Mutations in a minibinder directed at a VWFA domain

The target was the VWFA domain of mouse von Willebrand factor A domain-containing protein 5B2.

Target sequence: ELLFLLDGSGAGHKDAIVLAVKSLPAQTLVNLAIFGTLVQPLFPESRPCSDDTVQLICESIETLQTVNGPPDMLAVLDWALGQPQHRAYPRQMFLITAASPTAATTHQALEFMRWHRGAARCFSFALAPACRQLLHDLSVLSRGQAYFLRPGERLQPKLVQALRKALEPALSDI

Starting binder, 68 residues: GPVERFLEDMRQNLIRNGVSPKEASHFTMMMKAVIDFEAAGLDTDPDGDPEDNRILDAKFAAADEEYQ

Modelled complex:
């Protein structure tokens, strides 16, 4: 299961995110949540990557706008980690953001991840340096990976690296 | 083998979803570069060895040039 968690900062990287979604195996469970002040999941539950599902996700990404108000990191993590588990589909999160939460929000997000450790792996994509510590710590706590983009760097190479790790069970099958 | 099948399945998924054959091949070539880099025992961790990250970036740049 792969959850794409985007705020409005991802609007500059739509093509890379769309390619990552279009590359997914048809049996992959996928969902999209756009988060700002509110969390807006595209589907009530994650769905297999049918042609229709991929098209709906890509259309939502293509219409992504700069969100109004600060992105709520704790709310999106609460939503993602609070969903029913899919026993055959380990949860992977692709968190793509330039958000820079307050120290209090950072502490709460880390405590929430510790409480839910083993529920999901978080692959974090910091579109600006402001979130480095939080995104690094979320990835370490969840045994995922953090990727940091400088201004002008492309997201696609980082998504390819993270996809390799997130899809690793498919490569390791006997 | 299993890696080649994985890459071909990925390329076909991209094409099925409307990506041009050229762009689909570029994406899967980047994925192959990551797989080959890891198979050589090199670290893809951004916090890892800076020389390993430089080598991987060079492989991505070479893939970009091949598909221009």
């Amino acid at each position: 299961e792969l959850l794409f968690l985007l705020d409005g900062s991802g609007a500059g990287h739509k093509d890379a995110i769309v390619l990552a979604v279009k590359s997914l195996p048809a049996q992959t469970l996928v969902n999209l949540a756009i988060f700002g002040t509110l969390v807006q999941p595209l589907f009530p539950e994650s769905r297999p990557c049918s042609d229709d599902t991929v098209q709906l996700i890509c259309e939502s990404i293509e219409t992504l706008q700069t969100v109004n108000g600060p992105p709520d990191m704790l709310a999106v993590l609460d939503w993602a980690l609070g969903q029913p588990q899919h026993r055959a589909y380990p949860r992977q999160m692709f968190l793509i953001t330039a958000a820079s939460p307050t120290a209090a929000t950072t502490h709460q997000a880390l405590e929430f991840m510790r409480w839910h450790r083993g529920a999901a792996r978080c692959f974090s994509f910091a579109l600006a340096p402001a979130c480095r510590q939080l995104l690094h710590d979320l990835s370490v706590l969840s045994r995922g990976q953090a990727y940091f983009l400088r201004p002008g760097e492309r997201l696609q190479p980082k998504l390819v690296q993270a996809l390799r790790k997130a899809l690793e069970p498919a490569l390791s099958d006997i | 083998g299993p890696v080649e099948r994985f890459l071909e399945d990925m390329r076909q998924n991209l094409i099925r979803n409307g990506v041009s054959p050229k762009e689909a091949s570029h994406f899967t070539m980047m994925m192959k570069a990551v797989i080959d880099f890891e198979a050589a025992g090199l670290d893809t961790d951004p916090d890892g060895d800076p020389e390993d990250n430089r080598i991987l970036d060079a492989k991505f740049a070479a893939a970009d040039e091949e598909y221009q």

All structures and all effects of sequence changes were inferred from computational predictions, and none was measured.

1. After Thr28Ala + Asn53Arg, predicted affinity for the target was higher than that of the starting binder, and both mutations were kept. Neither position, in binder helices 2 and 3 respectively, touched the target steadily before or afterwards. Binder Asn13, however, gained packing and a hydrogen bond with the backbone at target Ser23. Alanine and arginine both favor helices, so the benefit may have been indirect.

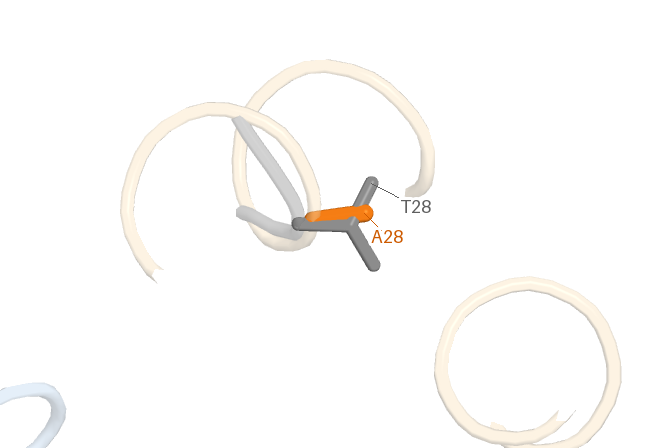
Thr28Ala, with the old side chain gray and the new one orange; target residues, blue in the close-ups, are too distant to appear here. Here and below, any dashes link polar atoms that lie close in one sampled model; the description keeps to bonds found in a majority of the models.

2. Benchmarked against the best design so far, Val3Thr ranked about equally for predicted binding and was not kept. Neither side chain contacted the target steadily from this position in helix 1. Elsewhere, binder Asp47 gained a hydrogen bond to target His136, while binder Arg53 approached the like-charged target Lys158.

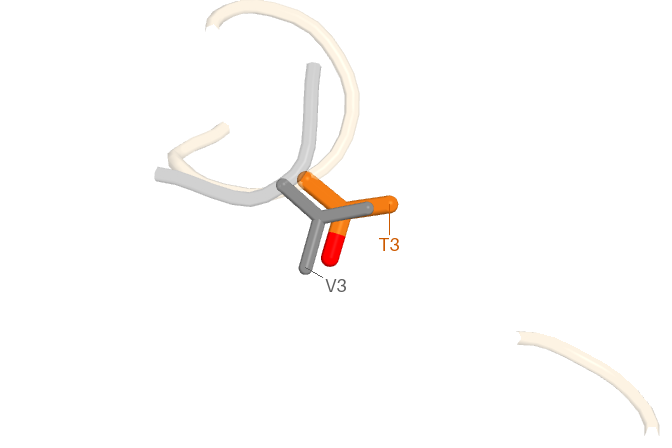
Val3Thr, with no target residue near enough to draw.

3. According to the prediction, Tyr67Phe bound much like the best design so far, which stayed in place. The mutation removed a hydroxyl from a helix 3 residue that had no steady target contact in either form. Binder Arg53 again lay near target Lys158, without evident cost.

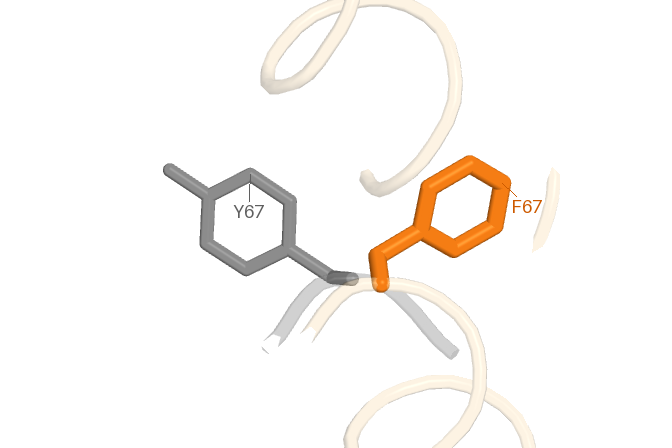
Tyr67Phe, with no target residue in range.

4. If tested, Val3Thr + Ser25Ala would be expected to come out level with the best design so far, and the pair was not adopted. Position 25 in helix 2, like position 3, made no steady target contact before or after mutation, consistent with the neutral result.

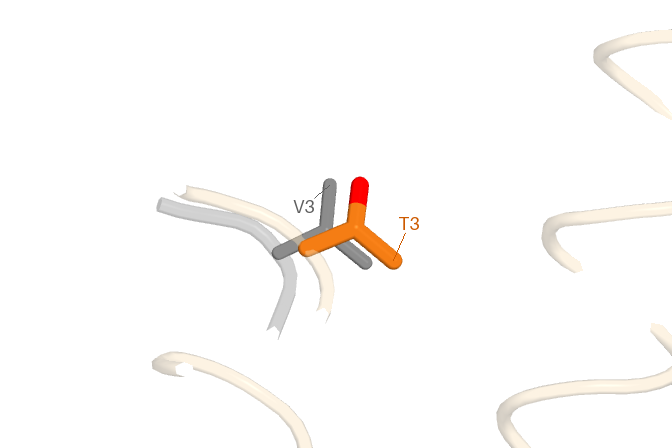
Val3Thr, with no target residue close by.

5. The modelled effect of Glu23Tyr + Val34Thr, both in helix 2, was a large reduction in target engagement, and the pair was discarded. Glu23 had packed against target Leu19, whereas tyrosine found no steady partner. Thr34 retained valine's contacts with target Gln161 and Arg164, but put a hydroxyl where a methyl had been. Neighboring binder Ile35 lost its packing on that arginine, although binder Glu38 gained some. Either the lost leucine contact or the added polarity could have been responsible.

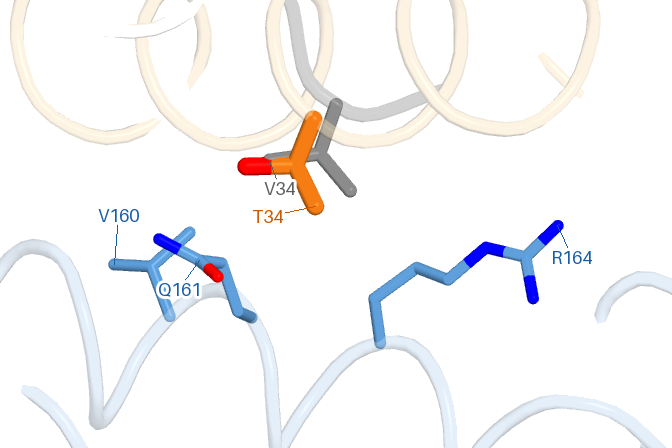
Val34Thr beside target Val160, Gln161 and Arg164.

6. Thr44Pro + Arg53Gln gave a binder predicted to be on par with the best design so far, and was not retained. In the loop after helix 2, Thr44 had hydrogen-bonded to target Lys165, while proline only grazed that residue and target Gln161. Position 53 remained without a steady contact. Neither the hydrogen bond nor the arginine therefore appeared essential.

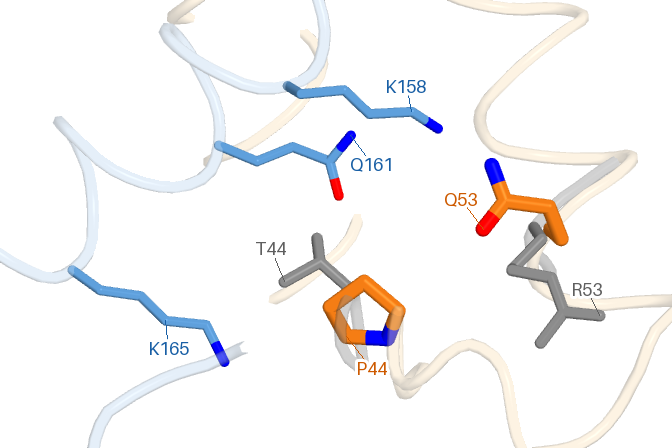
Thr44Pro + Arg53Gln with target Lys158, Gln161 and Lys165.

7. After Asp64Glu, predicted affinity was lower, so aspartate was kept. Both acids formed a salt bridge from helix 3 to target Arg154, and the contacts alone did not explain the loss. The longer, more flexible glutamate may have held the same pairing less favorably.

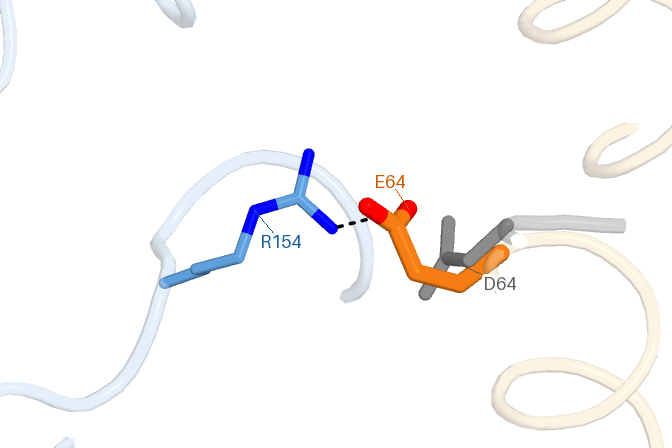
Asp64Glu opposite target Arg154.

8. Against the best design so far, Ala63Val + Tyr67Phe ranked higher for predicted binding, and both mutations were carried forward. Neither helix 3 position contacted the target steadily. Binder Thr44 exchanged its hydrogen bond to target Lys165 for bonds to target Gln145 and Gln161, and binder Met30 lost contact with target Gln156. Since Tyr67Phe alone had been neutral, the valine probably contributed, perhaps through internal packing, but it was never tried without the phenylalanine.

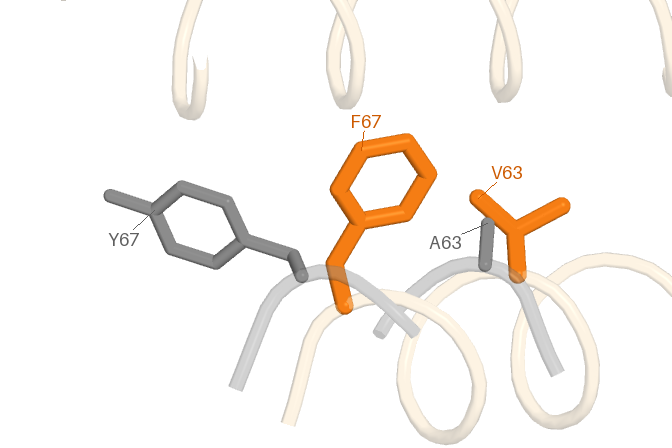
Ala63Val + Tyr67Phe, with no target residue near enough to show.

9. The prediction had Val19Leu + Met30Tyr binding worse than the best design so far, and the pair was dropped. In the loop after helix 1, valine had packed on target Leu19 and Lys22, while leucine reached only the former. In helix 2, Tyr30 gained a hydrogen bond to target Arg154 and packing on target Gln156, and kept methionine's contact with target Val160, but lost that with target Pro157. Binder Leu14, Asn17 and Phe27 also lost contacts, suggesting that the added bulk disturbed a close fit.

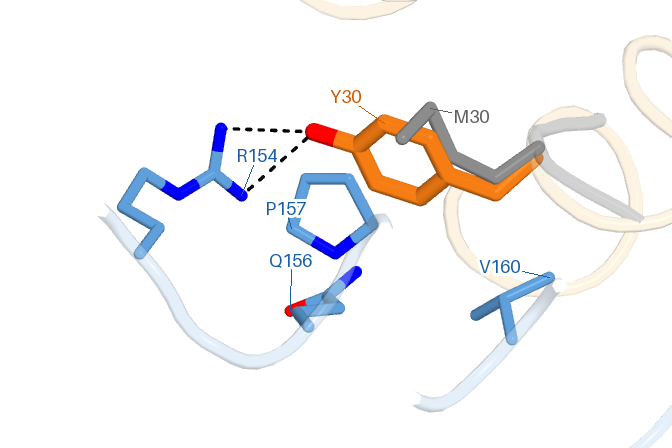
Met30Tyr among target Arg154, Gln156, Pro157 and Val160.

10. In a test, Asp45Asn + Leu56Asn would be expected to fall far behind the best design so far, and it was not kept. Loop residue Asp45 had only brushed target Gln145, whereas asparagine bonded to the backbone of target Ala146 and packed on target Tyr147. In helix 3, Asn56 lost leucine's packing on target Gln161, and binder Glu38 lost a salt bridge to target Lys165. Removing a hydrophobic contact was a plausible cause, although the loss of negative charge could also have mattered.

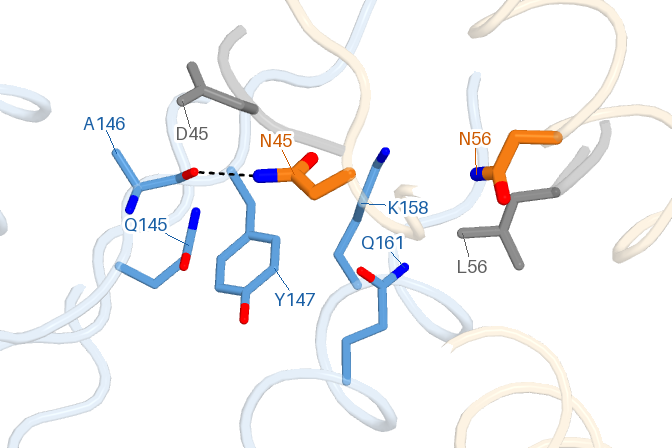
Asp45Asn + Leu56Asn near target Gln145, Ala146, Tyr147 and Gln161, with the old binder overlaid on the new pose.

11. Met31Gln + Phe60Thr sharply reduced modelled target engagement and was discarded. Met31 in helix 2 had lain against target Val160, Leu163 and Arg164, of which glutamine kept only the valine. Phe60 in helix 3 had covered target Pro157 and Gln161, and threonine reached neither. The binder shifted on the target, as might follow from making two hydrophobic supports polar at once, though their separate contributions were unresolved.

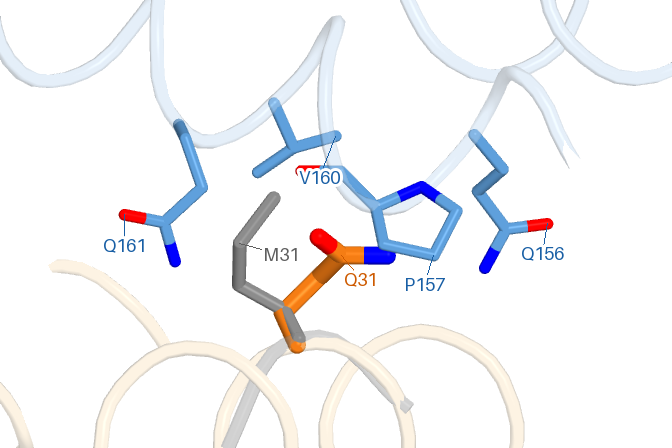
Met31Gln near target Gln156, Pro157, Val160 and Gln161, with the old binder superimposed on the new pose.

12. Phe37Ala yielded a likely better binder, by prediction, than the best design so far, and was carried forward. This helix 2 position had no steady target contact with either side chain, but the following loop changed partners. Binder Asp45 gained a salt bridge to target Lys165 and packing on target Gln145, and binder Pro46 packed on target Tyr147. Binder Glu38 lost its bridge to that lysine, and binder Thr44 its bonds to that glutamine. Removing the ring may have let the loop settle more favorably.

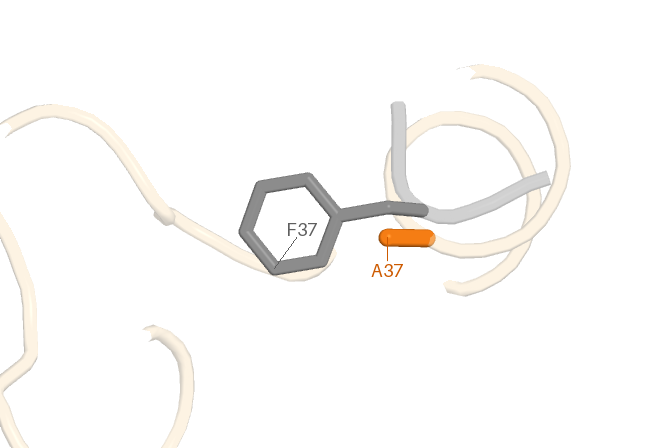
Phe37Ala, with no target residue within drawing distance.

13. After Leu14Lys + Phe27Thr, predicted affinity was far lower, and neither mutation was kept. Phe27 in helix 2 had bridged two target helices, touching Leu19, Ala20 and Ser23 on one and Gln156, Val160 and Leu163 on the other. Threonine made only glancing contact. In helix 1, Lys14 preserved a backbone hydrogen bond to target Lys22 and packing on target Ser23, but lost leucine's packing on target Leu19 and Lys22. The missing ring probably left a hydrophobic patch uncovered, and the new positive charge may have added to the cost.

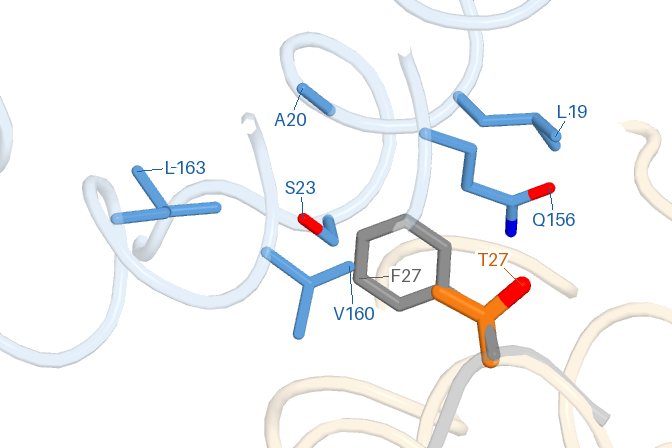
Phe27Thr facing target Leu19, Ala20, Ser23, Gln156, Val160 and Leu163.

14. Compared with the best design so far, Val19Arg ranked about the same for predicted binding and was not adopted. The arginine kept this loop position's packing on target Leu19 and added a salt bridge to target Asp15. It also placed positive charge beside target Lys22, on which valine had packed, and binder Glu23 lost contact with target Leu19. These gains and losses may have cancelled.

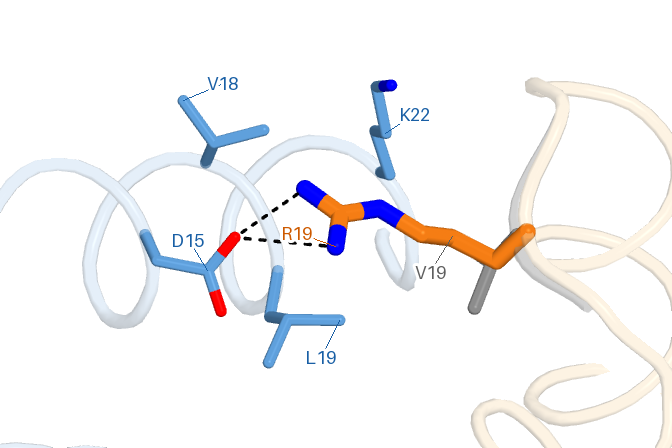
Val19Arg with target Asp15, Val18, Leu19 and Lys22.

15. Asp45Glu + Asp64Gln was predicted to bind worse than the best design so far and was set aside. Glu45 preserved the loop's packing on target Gln145 and its salt bridge to target Lys165. Neutral Gln64, in contrast, lost the bridge to target Arg154 and scarcely reached it. Together with round 7, this suggested a preference for the short aspartate at position 64, although a cost from Glu45 could not be excluded.

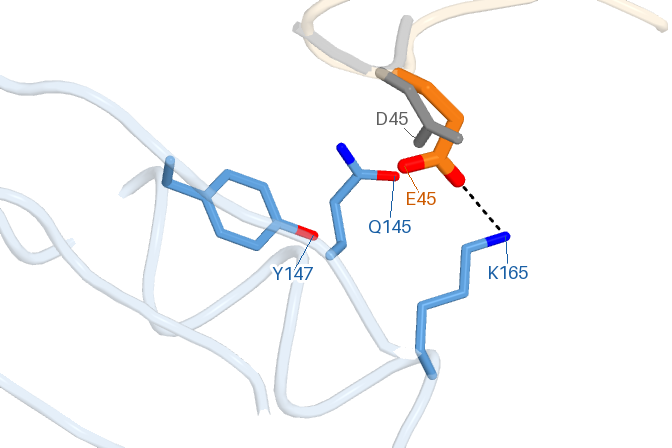
Asp45Glu beside target Gln145, Tyr147 and Lys165.

16. If tested, Leu14Thr + Arg16Asn, both in helix 1, would be expected to match the best design so far, which was retained. Thr14 only skimmed target Leu19, Lys22 and Ser23, where leucine had packed, and Asn16 lost arginine's salt bridge to target Asp51. Binder Asn13 and Asn17 each lost a hydrogen bond as well. The contacts did not explain this tolerance, but it hinted that the loss in round 13 arose from removing Phe27 or introducing lysine more than from losing Leu14.

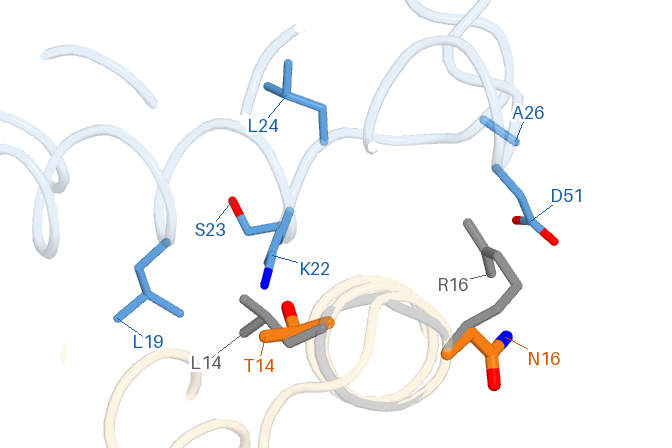
Leu14Thr + Arg16Asn near target Leu19, Lys22, Ser23 and Asp51.

The best design overall came from round 12 and carried Thr28Ala + Phe37Ala + Asn53Arg + Ala63Val + Tyr67Phe. It was predicted to bind far better than the starting design, with a confidently modelled interface.

Final binder: GPVERFLEDMRQNLIRNGVSPKEASHFAMMMKAVIDAEAAGLDTDPDGDPEDRRILDAKFAAVDEEFQ

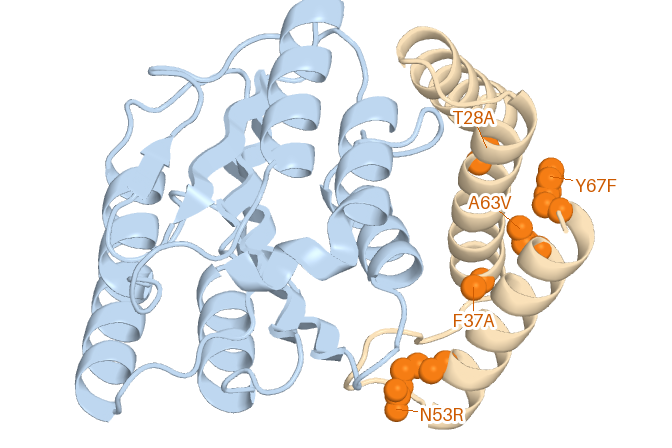
The final complex, with the target pale blue, the binder pale orange and the side chains that differ from the start as orange spheres.

The predictions favored a hydrophobic binder face laid across the target helices bearing Leu19 to Ser23 and Gln156 to Lys165. On the binder, this meant a large aromatic at position 27, methionines at 30 and 31, aliphatic side chains at 34, 35 and 56, and phenylalanine at 60. The evidence came from paired mutations and described the face better than any one residue. Around it, the favored design placed binder Glu38, Asp45 and Asp64 against target Arg164, Lys165 and Arg154 respectively, with the clearest preference being aspartate at 64. Binder Asn13 and Asn17 bonded to the target backbone from Lys22 to Leu24, while binder positions 14, 16, 19 and 44 tolerated some substitution.

The predictions argued against making the hydrophobic face smaller or more polar, and new polar contacts did not by themselves improve a design. All the retained mutations lay at positions without steady target contact. The favored course was thus to preserve the contacting side chains and adjust the helices that supported them.